Q: Which surface does this 84-residue minibinder cover on its target, an HTH LytTR-type domain-containing protein from Bacteroidota?

Target: MEKLNFFVRKNHTLHRVNLSDILYINAEGNYCYLIVSNGRKHALKISLRQLLLKLPEDVFIRIHKSYIVNINYLLKLDMKERNAYIQEEVLPIGRTYSNGLTDRLTVM

Starting binder: MTLEEARRLLREAGFSEKFVKLVEGAFLDAKEEPDSLPEDIVFLRELALDEGEEAAEHFLRVIERGDPELAREVRRRIEELESQ

The predicted pose of the binder on its target:
Amino acid sequence: MEKLNFFVRKNHTLHRVNLSDILYINAEGNYCYLIVSNGRKHALKISLRQLLLKLPEDVFIRIHKSYIVNINYLLKLDMKERNAYIQEEVLPIGRTYSNGLTDRLTVM
Amino acid sequence: MTLEEARRLLREAGFSEKFVKLVEGAFLDAKEEPDSLPEDIVFLRELALDEGEEAAEHFLRVIERGDPELAREVRRRIEELESQ
């Protein structure tokens, strides 16, 4: 599966977005916002469900109705308080989405 | 519908305790964030699809029996997603 050619439309141009640079994705209204490590945001008119289908499932996981996170930037999971720590952000983990999250990680 | 009613209806319909617990989570989250419930149910329906389309439809019909408005909203969202 070739998912390395991820482009987002911005006005009349298409911008390449490297999946490895995406920290997390936030759904708000009818849009998903790709939050990139350099501080940029890219808005896409797409549902989180549809977006997740286009992403590598071993890297991007849905943790909440409003959030998909990139495991490679995940600093901390607090399963008691249900929070995911990504860079300087603290994102909620929905109870429905918490099943199997630690199974996606190498836990020593 | 209440969390307890959802639990009862799902158990009567034969859903696994693992799946029932996930649905309970959605109703618990809805107490704090009520607008989360329709999208959480959409996600849970996708999980039920892993067991087949019959299981996914059965799940929605159980939701419909307990909360017809919620079921209508969920089906509307699914229809929008599938029309894209």

A: A largely basic, polar one. Binder helix 2 lies against target R95, T96 and N99, helix 3 spans target R49, R62, K65, T96 and Y97, and the end of helix 5 reaches target Q50. All structures and binding outcomes here are computed rather than measured. Each variant is compared with the template, the best design so far.

Q: After D50K and L81E, does the binder hold the target more or less avidly?

A: More avidly, by prediction, and both substitutions enter the template. In helix 5, L81 offers a backbone hydrogen bond to target Q50, whereas E81 hydrogen-bonds to target S47 and forms a salt bridge with R49. Binder position 50, in helix 3, has no steady contact either way. The glutamate is the likelier cause, but this pair cannot establish that.

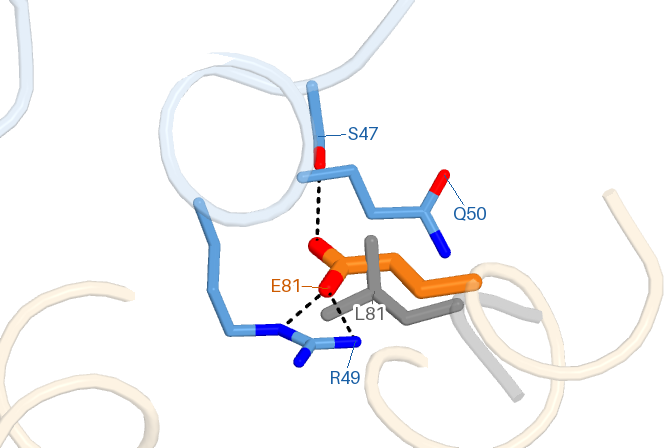
L81E beside target S47, R49 and Q50, with the old side chain gray, the new one orange and target residues blue. Here and below, any dashes link polar atoms that lie close in one sampled model; the text goes by what most predictions agree on, which may be fewer bonds.

Q: Would you tag E81R as better, worse or a tie?

A: Worse, by a wide predicted margin. The links to target S47 and R49 vanish, and the arginine only grazes Q50. Its positive charge is probably unwelcome beside R49.

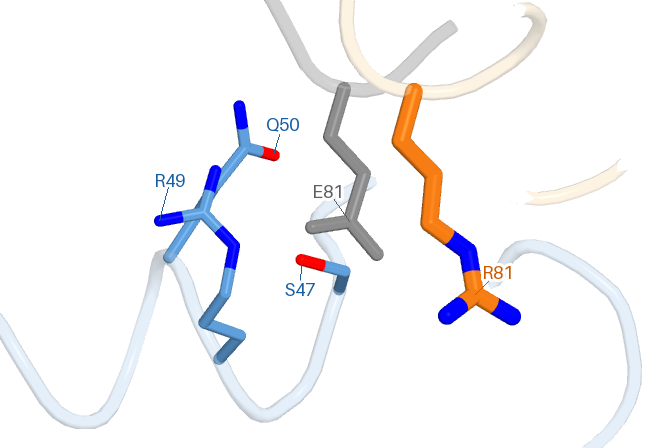
E81R with target S47, R49 and Q50.

Q: Does binding rise after D40F, V42A and E46D, all in helix 3?

A: No, predicted binding falls steeply. In the template, D40 hydrogen-bonds to target Y97, while V42 brushes target R49 and E46 pairs with its charge. The variant cannot be placed reliably, so its contacts are unknown. Replacing a small hydrogen-bond acceptor with a bulky ring is one plausible cause.

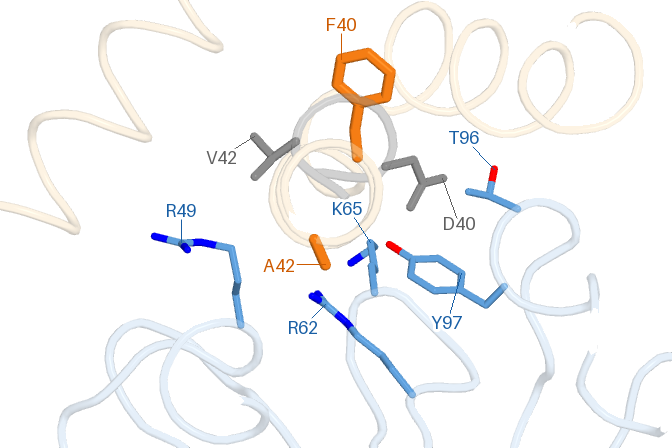
D40F and V42A, overlaid on the template's pose, with target R49, R62, K65, T96 and Y97.

Q: Do E39D, F43Y and E46D undermine what the template does well?

A: No, they are predicted to build on it, and all three are kept. In helix 3, D39 loses the salt bridge to target R62 but still touches K65. Y43 rests against target R62, T96 and Y97 as the phenylalanine does, and D46 keeps the bridge to target R49, which binder V42 now meets more closely. These contacts do not clearly explain the gain.

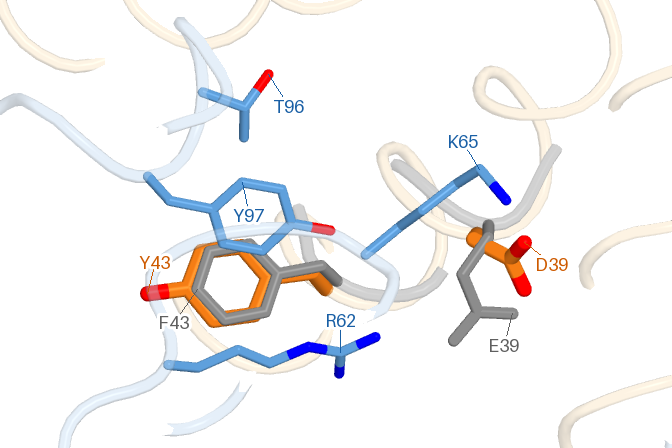
F43Y and E39D with target R62, K65, T96 and Y97.

Q: With D40E alone, is binding more or less avid?

A: Less avid, the prediction suggests. The longer acid still touches target Y97, but its hydrogen bond moves from Y97 to T96, and binder D39 loses contact with target K65. Since the charge is unchanged, reach seems to matter here, and new contacts at binder D29 and E32 do not compensate.

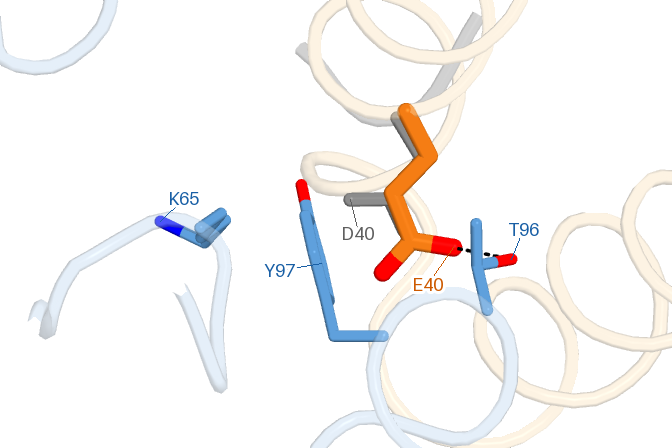
D40E with target K65, T96 and Y97.

Q: Better, worse or a tie for K18H, G25V and L44M?

A: Far worse, as modelled. In the template's helix 2, K18 skims target N99 and G25 skims target R95 and T96, while L44 in helix 3 leans on T96. No dependable arrangement emerges for the variant. Valine may crowd the space that glycine leaves, though any of the three could be responsible.

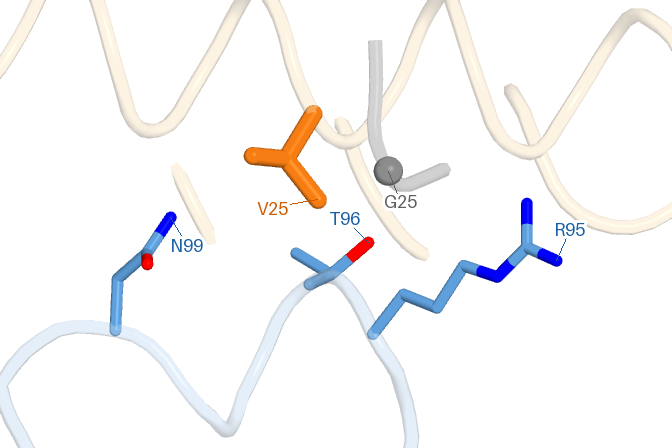
G25V with target R95, T96 and N99.

Q: Can you determine whether binding rises after E81H?

A: It is predicted to fall. Histidine touches target S47 and Q50 and makes a backbone hydrogen bond to Q50, but gives up glutamate's S47 hydrogen bond and R49 salt bridge. A mostly neutral ring apparently cannot stand in for the acid.

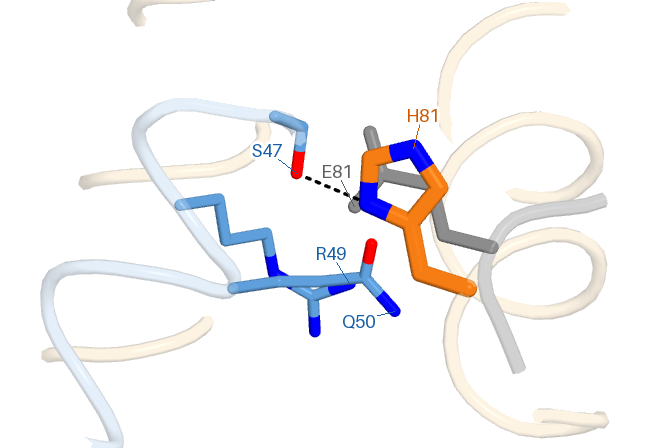
E81H with target S47, R49 and Q50.

Q: Does E81F undermine the template's strengths?

A: Yes, computed binding weakens. Phenylalanine keeps the contact with target Q50 but can neither hydrogen-bond to S47 nor form a salt bridge with R49. This patch seems to reward polar pairing over hydrophobic bulk.

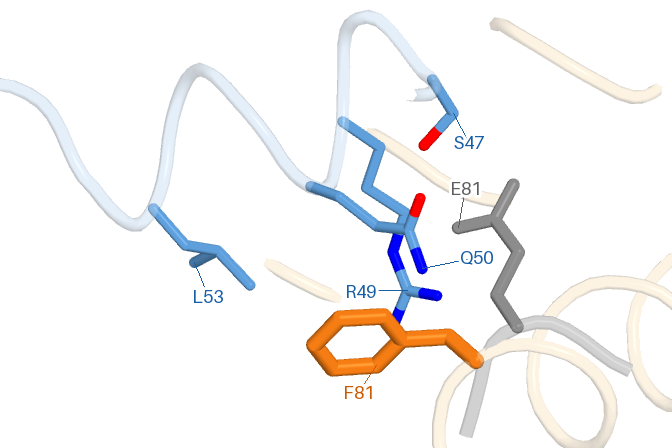
E81F with target S47, R49, Q50 and L53.

Q: After L22F, D29S and S36Y, does the binder bind more or less avidly?

A: Much less avidly, by prediction. In helix 2, F22 stays against target N99 but loses the backbone hydrogen bond to T96. S29 gives up aspartate's salt bridge to target R95 and its hydrogen bond to that residue's backbone. In helix 3, Y36 touches target K65 as serine does. Losing D29 looks costliest, though its effect is not isolated.

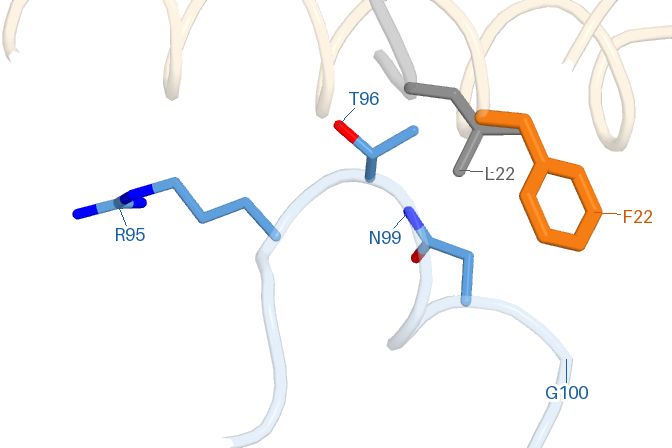
L22F with target R95, T96, N99 and G100.

Q: How would you tag L28Q, S36Y and R45W: better, worse or a tie?

A: Worse, in the prediction. Q28 in helix 2 keeps leucine's contact with target R95, Y36 reaches target H64 as well as K65, and W45 in helix 3 removes a positive charge near target R49. Those changes look harmless, but salt bridges disappear between binder E33 and target K65 and between binder E82 and target R49. Those losses may outweigh the bridges gained elsewhere.

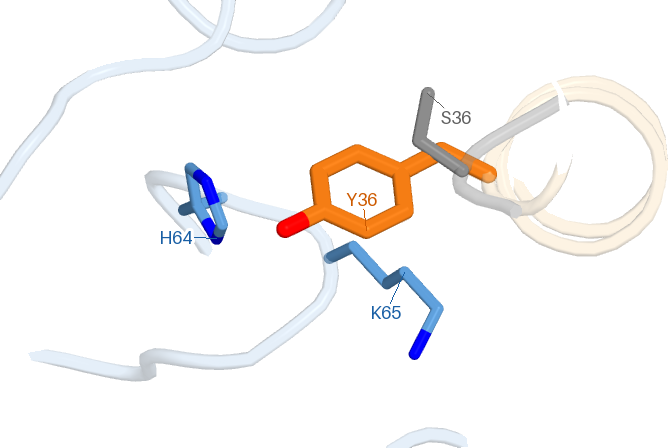
S36Y with target H64 and K65.

Q: Does binding rise with S36W and D46E?

A: No, it is predicted to drop sharply. W36 still meets target K65 and E46 still pairs with target R49, but the binder shifts, and its L22 loses hold of target T96 and N99. Making room for tryptophan may force that movement, although lengthening the acid could contribute.

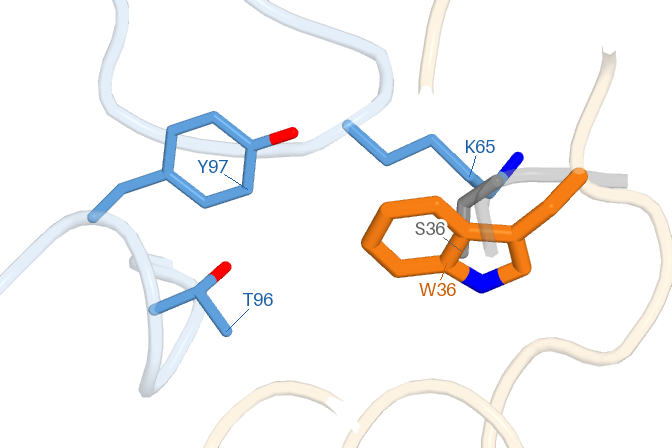
S36W, with the template overlaid on the variant's pose, near target K65, T96 and Y97.

Q: Does L22S undermine what the template already achieves?

A: No, it improves predicted binding and is carried forward. Serine only brushes target T96 and N99, giving up leucine's closer contacts and backbone hydrogen bond. Its helix 2 neighbours gain, however: K18 pairs with target D103, K21 meets target N99, and A26 settles against target T96. A smaller residue may let the helix seat better.

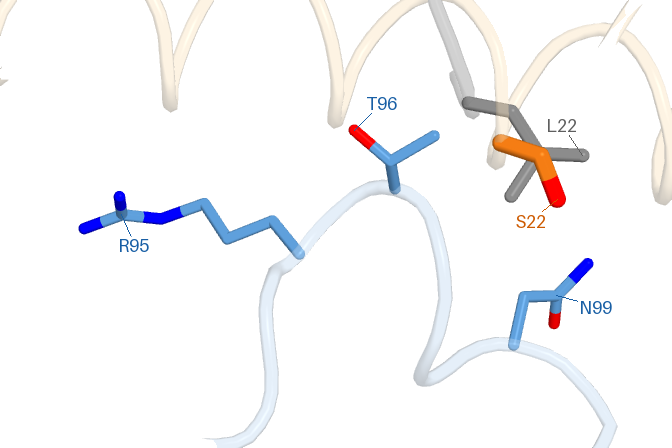
L22S with target R95, T96 and N99.

Q: Is binding more or less avid after E32D, Y43F and E81Y?

A: Less avid, as computed. Shortening E32 in helix 2 breaks its salt bridge with target R95. Y81 touches target S47 and Q50 but lacks the S47 hydrogen bond and R49 bridge, while F43 keeps tyrosine's contacts with target R62 and Y97. The lost charge pairs are the likely explanation.

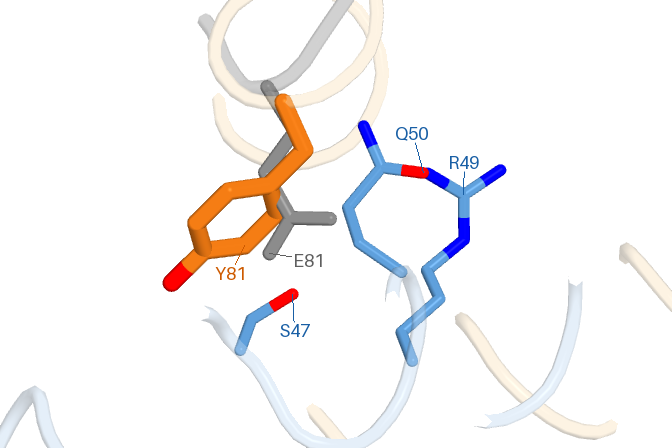
E81Y with target S47, R49 and Q50.

Q: Is the variant with D29F, Y43H and D46E better, worse or tied?

A: Far worse by prediction, with no trustworthy placement on the target. The template's D29 hydrogen-bonds to the backbone of target R95 and T96 and pairs with R95's charge, none of which a phenylalanine side chain can do. Changing binder Y43 beside target R62 and Y97, or binder D46 beside target R49, may add to the damage.

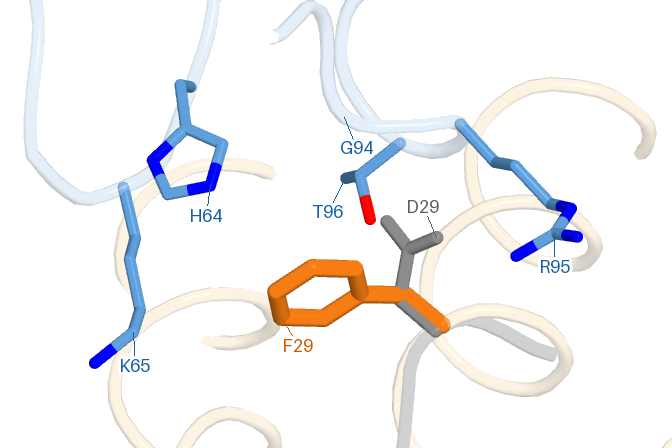
D29F, overlaid on the template's pose, with target H64, K65, G94, R95 and T96.

Q: Do D29Q, E32Y and V42D raise binding?

A: No, modelled binding falls a long way, and the variant's position is too uncertain to read contacts from. Binder D29 and E32 both form salt bridges with target R95 in the template, and both become neutral, a plausible cause. Swapping the valine against target R49 for an acid does not rescue the combination.

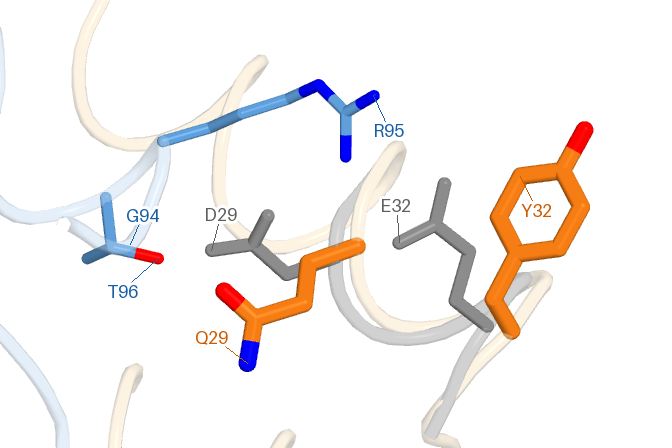
D29Q and E32Y, overlaid on the template's pose, with target G94, R95 and T96.

Q: Does E32L by itself undermine the template?

A: Yes, it is expected to weaken binding. The salt bridge to target R95 goes, and leucine finds no lasting contact in exchange. This suggests that the glutamate contributes even with binder D29 already engaging the same arginine.

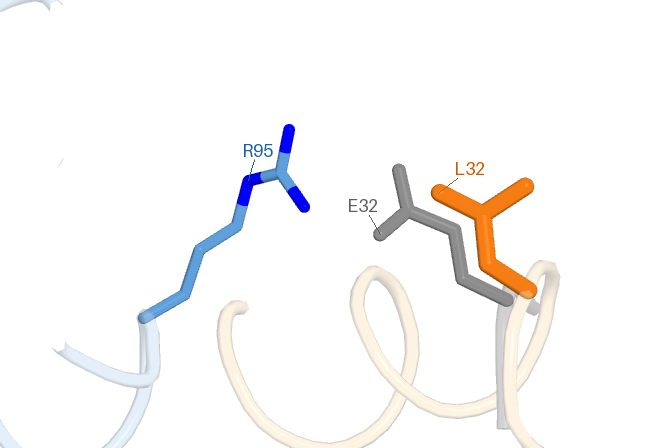
E32L with target R95.

Q: With G25S and E81D, is the target bound more or less avidly?

A: Less avidly, the prediction says. S25 sits closer against target R95 than glycine does and hydrogen-bonds to N99, while D81 keeps glutamate's links to target S47, R49 and Q50. Binder K21 loses touch with target N99, but otherwise the contacts offer little explanation.

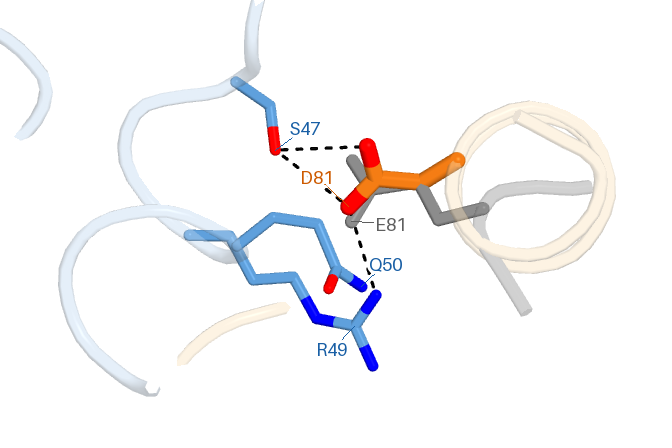
E81D with target S47, R49 and Q50.

Q: Does binding go up after E33D and E81L?

A: No, it is predicted to go down. In the loop after helix 2, D33 preserves the salt bridge with target K65. L81 lies against target R49 without pairing with its charge and loses the S47 hydrogen bond, which is probably the greater cost.

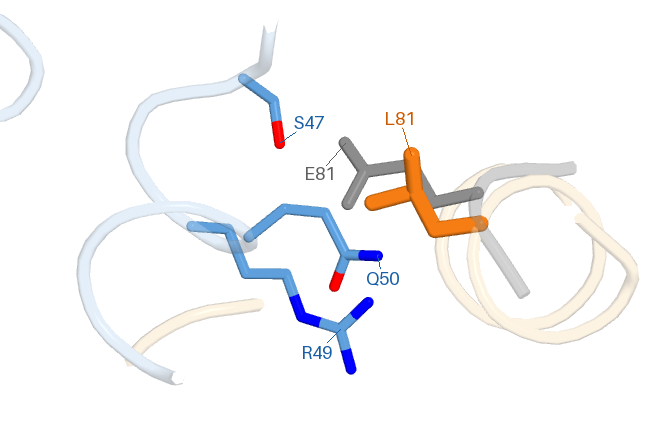
E81L with target S47, R49 and Q50.

Q: Which design is best overall?

A: The template established by L22S, which is predicted to bind far better than the start. It carries L22S, E39D, F43Y, E46D, D50K and L81E.

Final binder: MTLEEARRLLREAGFSEKFVKSVEGAFLDAKEEPDSLPDDIVYLRDLALKEGEEAAEHFLRVIERGDPELAREVRRRIEEEESQ

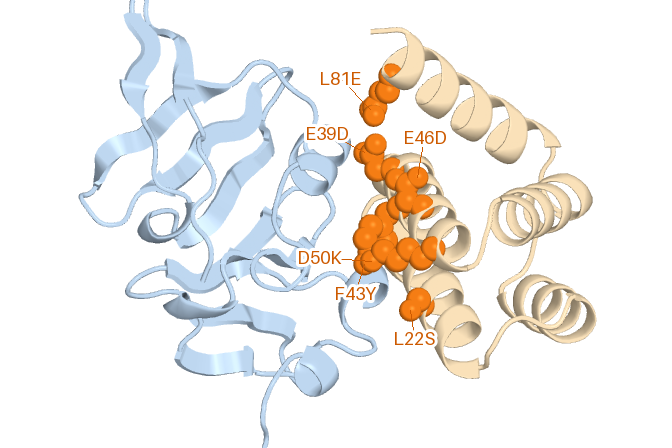
The whole final complex, with the target pale blue, the binder pale orange and side chains that differ from the start as orange spheres.

Q: What does this target want from a binder?

A: The predictions favor acids of suitable length facing its basic and polar residues. Single substitutions give the clearest support for binder E81 at target S47 and R49, binder E32 at target R95, and binder D40 at target T96 and Y97, where even glutamate does worse. Binder D29 looks central to holding target R95 and T96, although its replacements all come with other substitutions.

Around these, the favored design sets acids at binder positions 33 and 46 against target K65 and R49 respectively, and a tyrosine at 43 against target R62 and Y97. Binder D39, Y43 and D46 are supported only as a group. At binder position 22, serine beats leucine despite touching the target less.

The predictions argue against positive or aromatic side chains at binder position 81, and against removing the acids around target R95. More tentatively, since the evidence comes from combined substitutions, they favor keeping binder positions 25 and 36 small.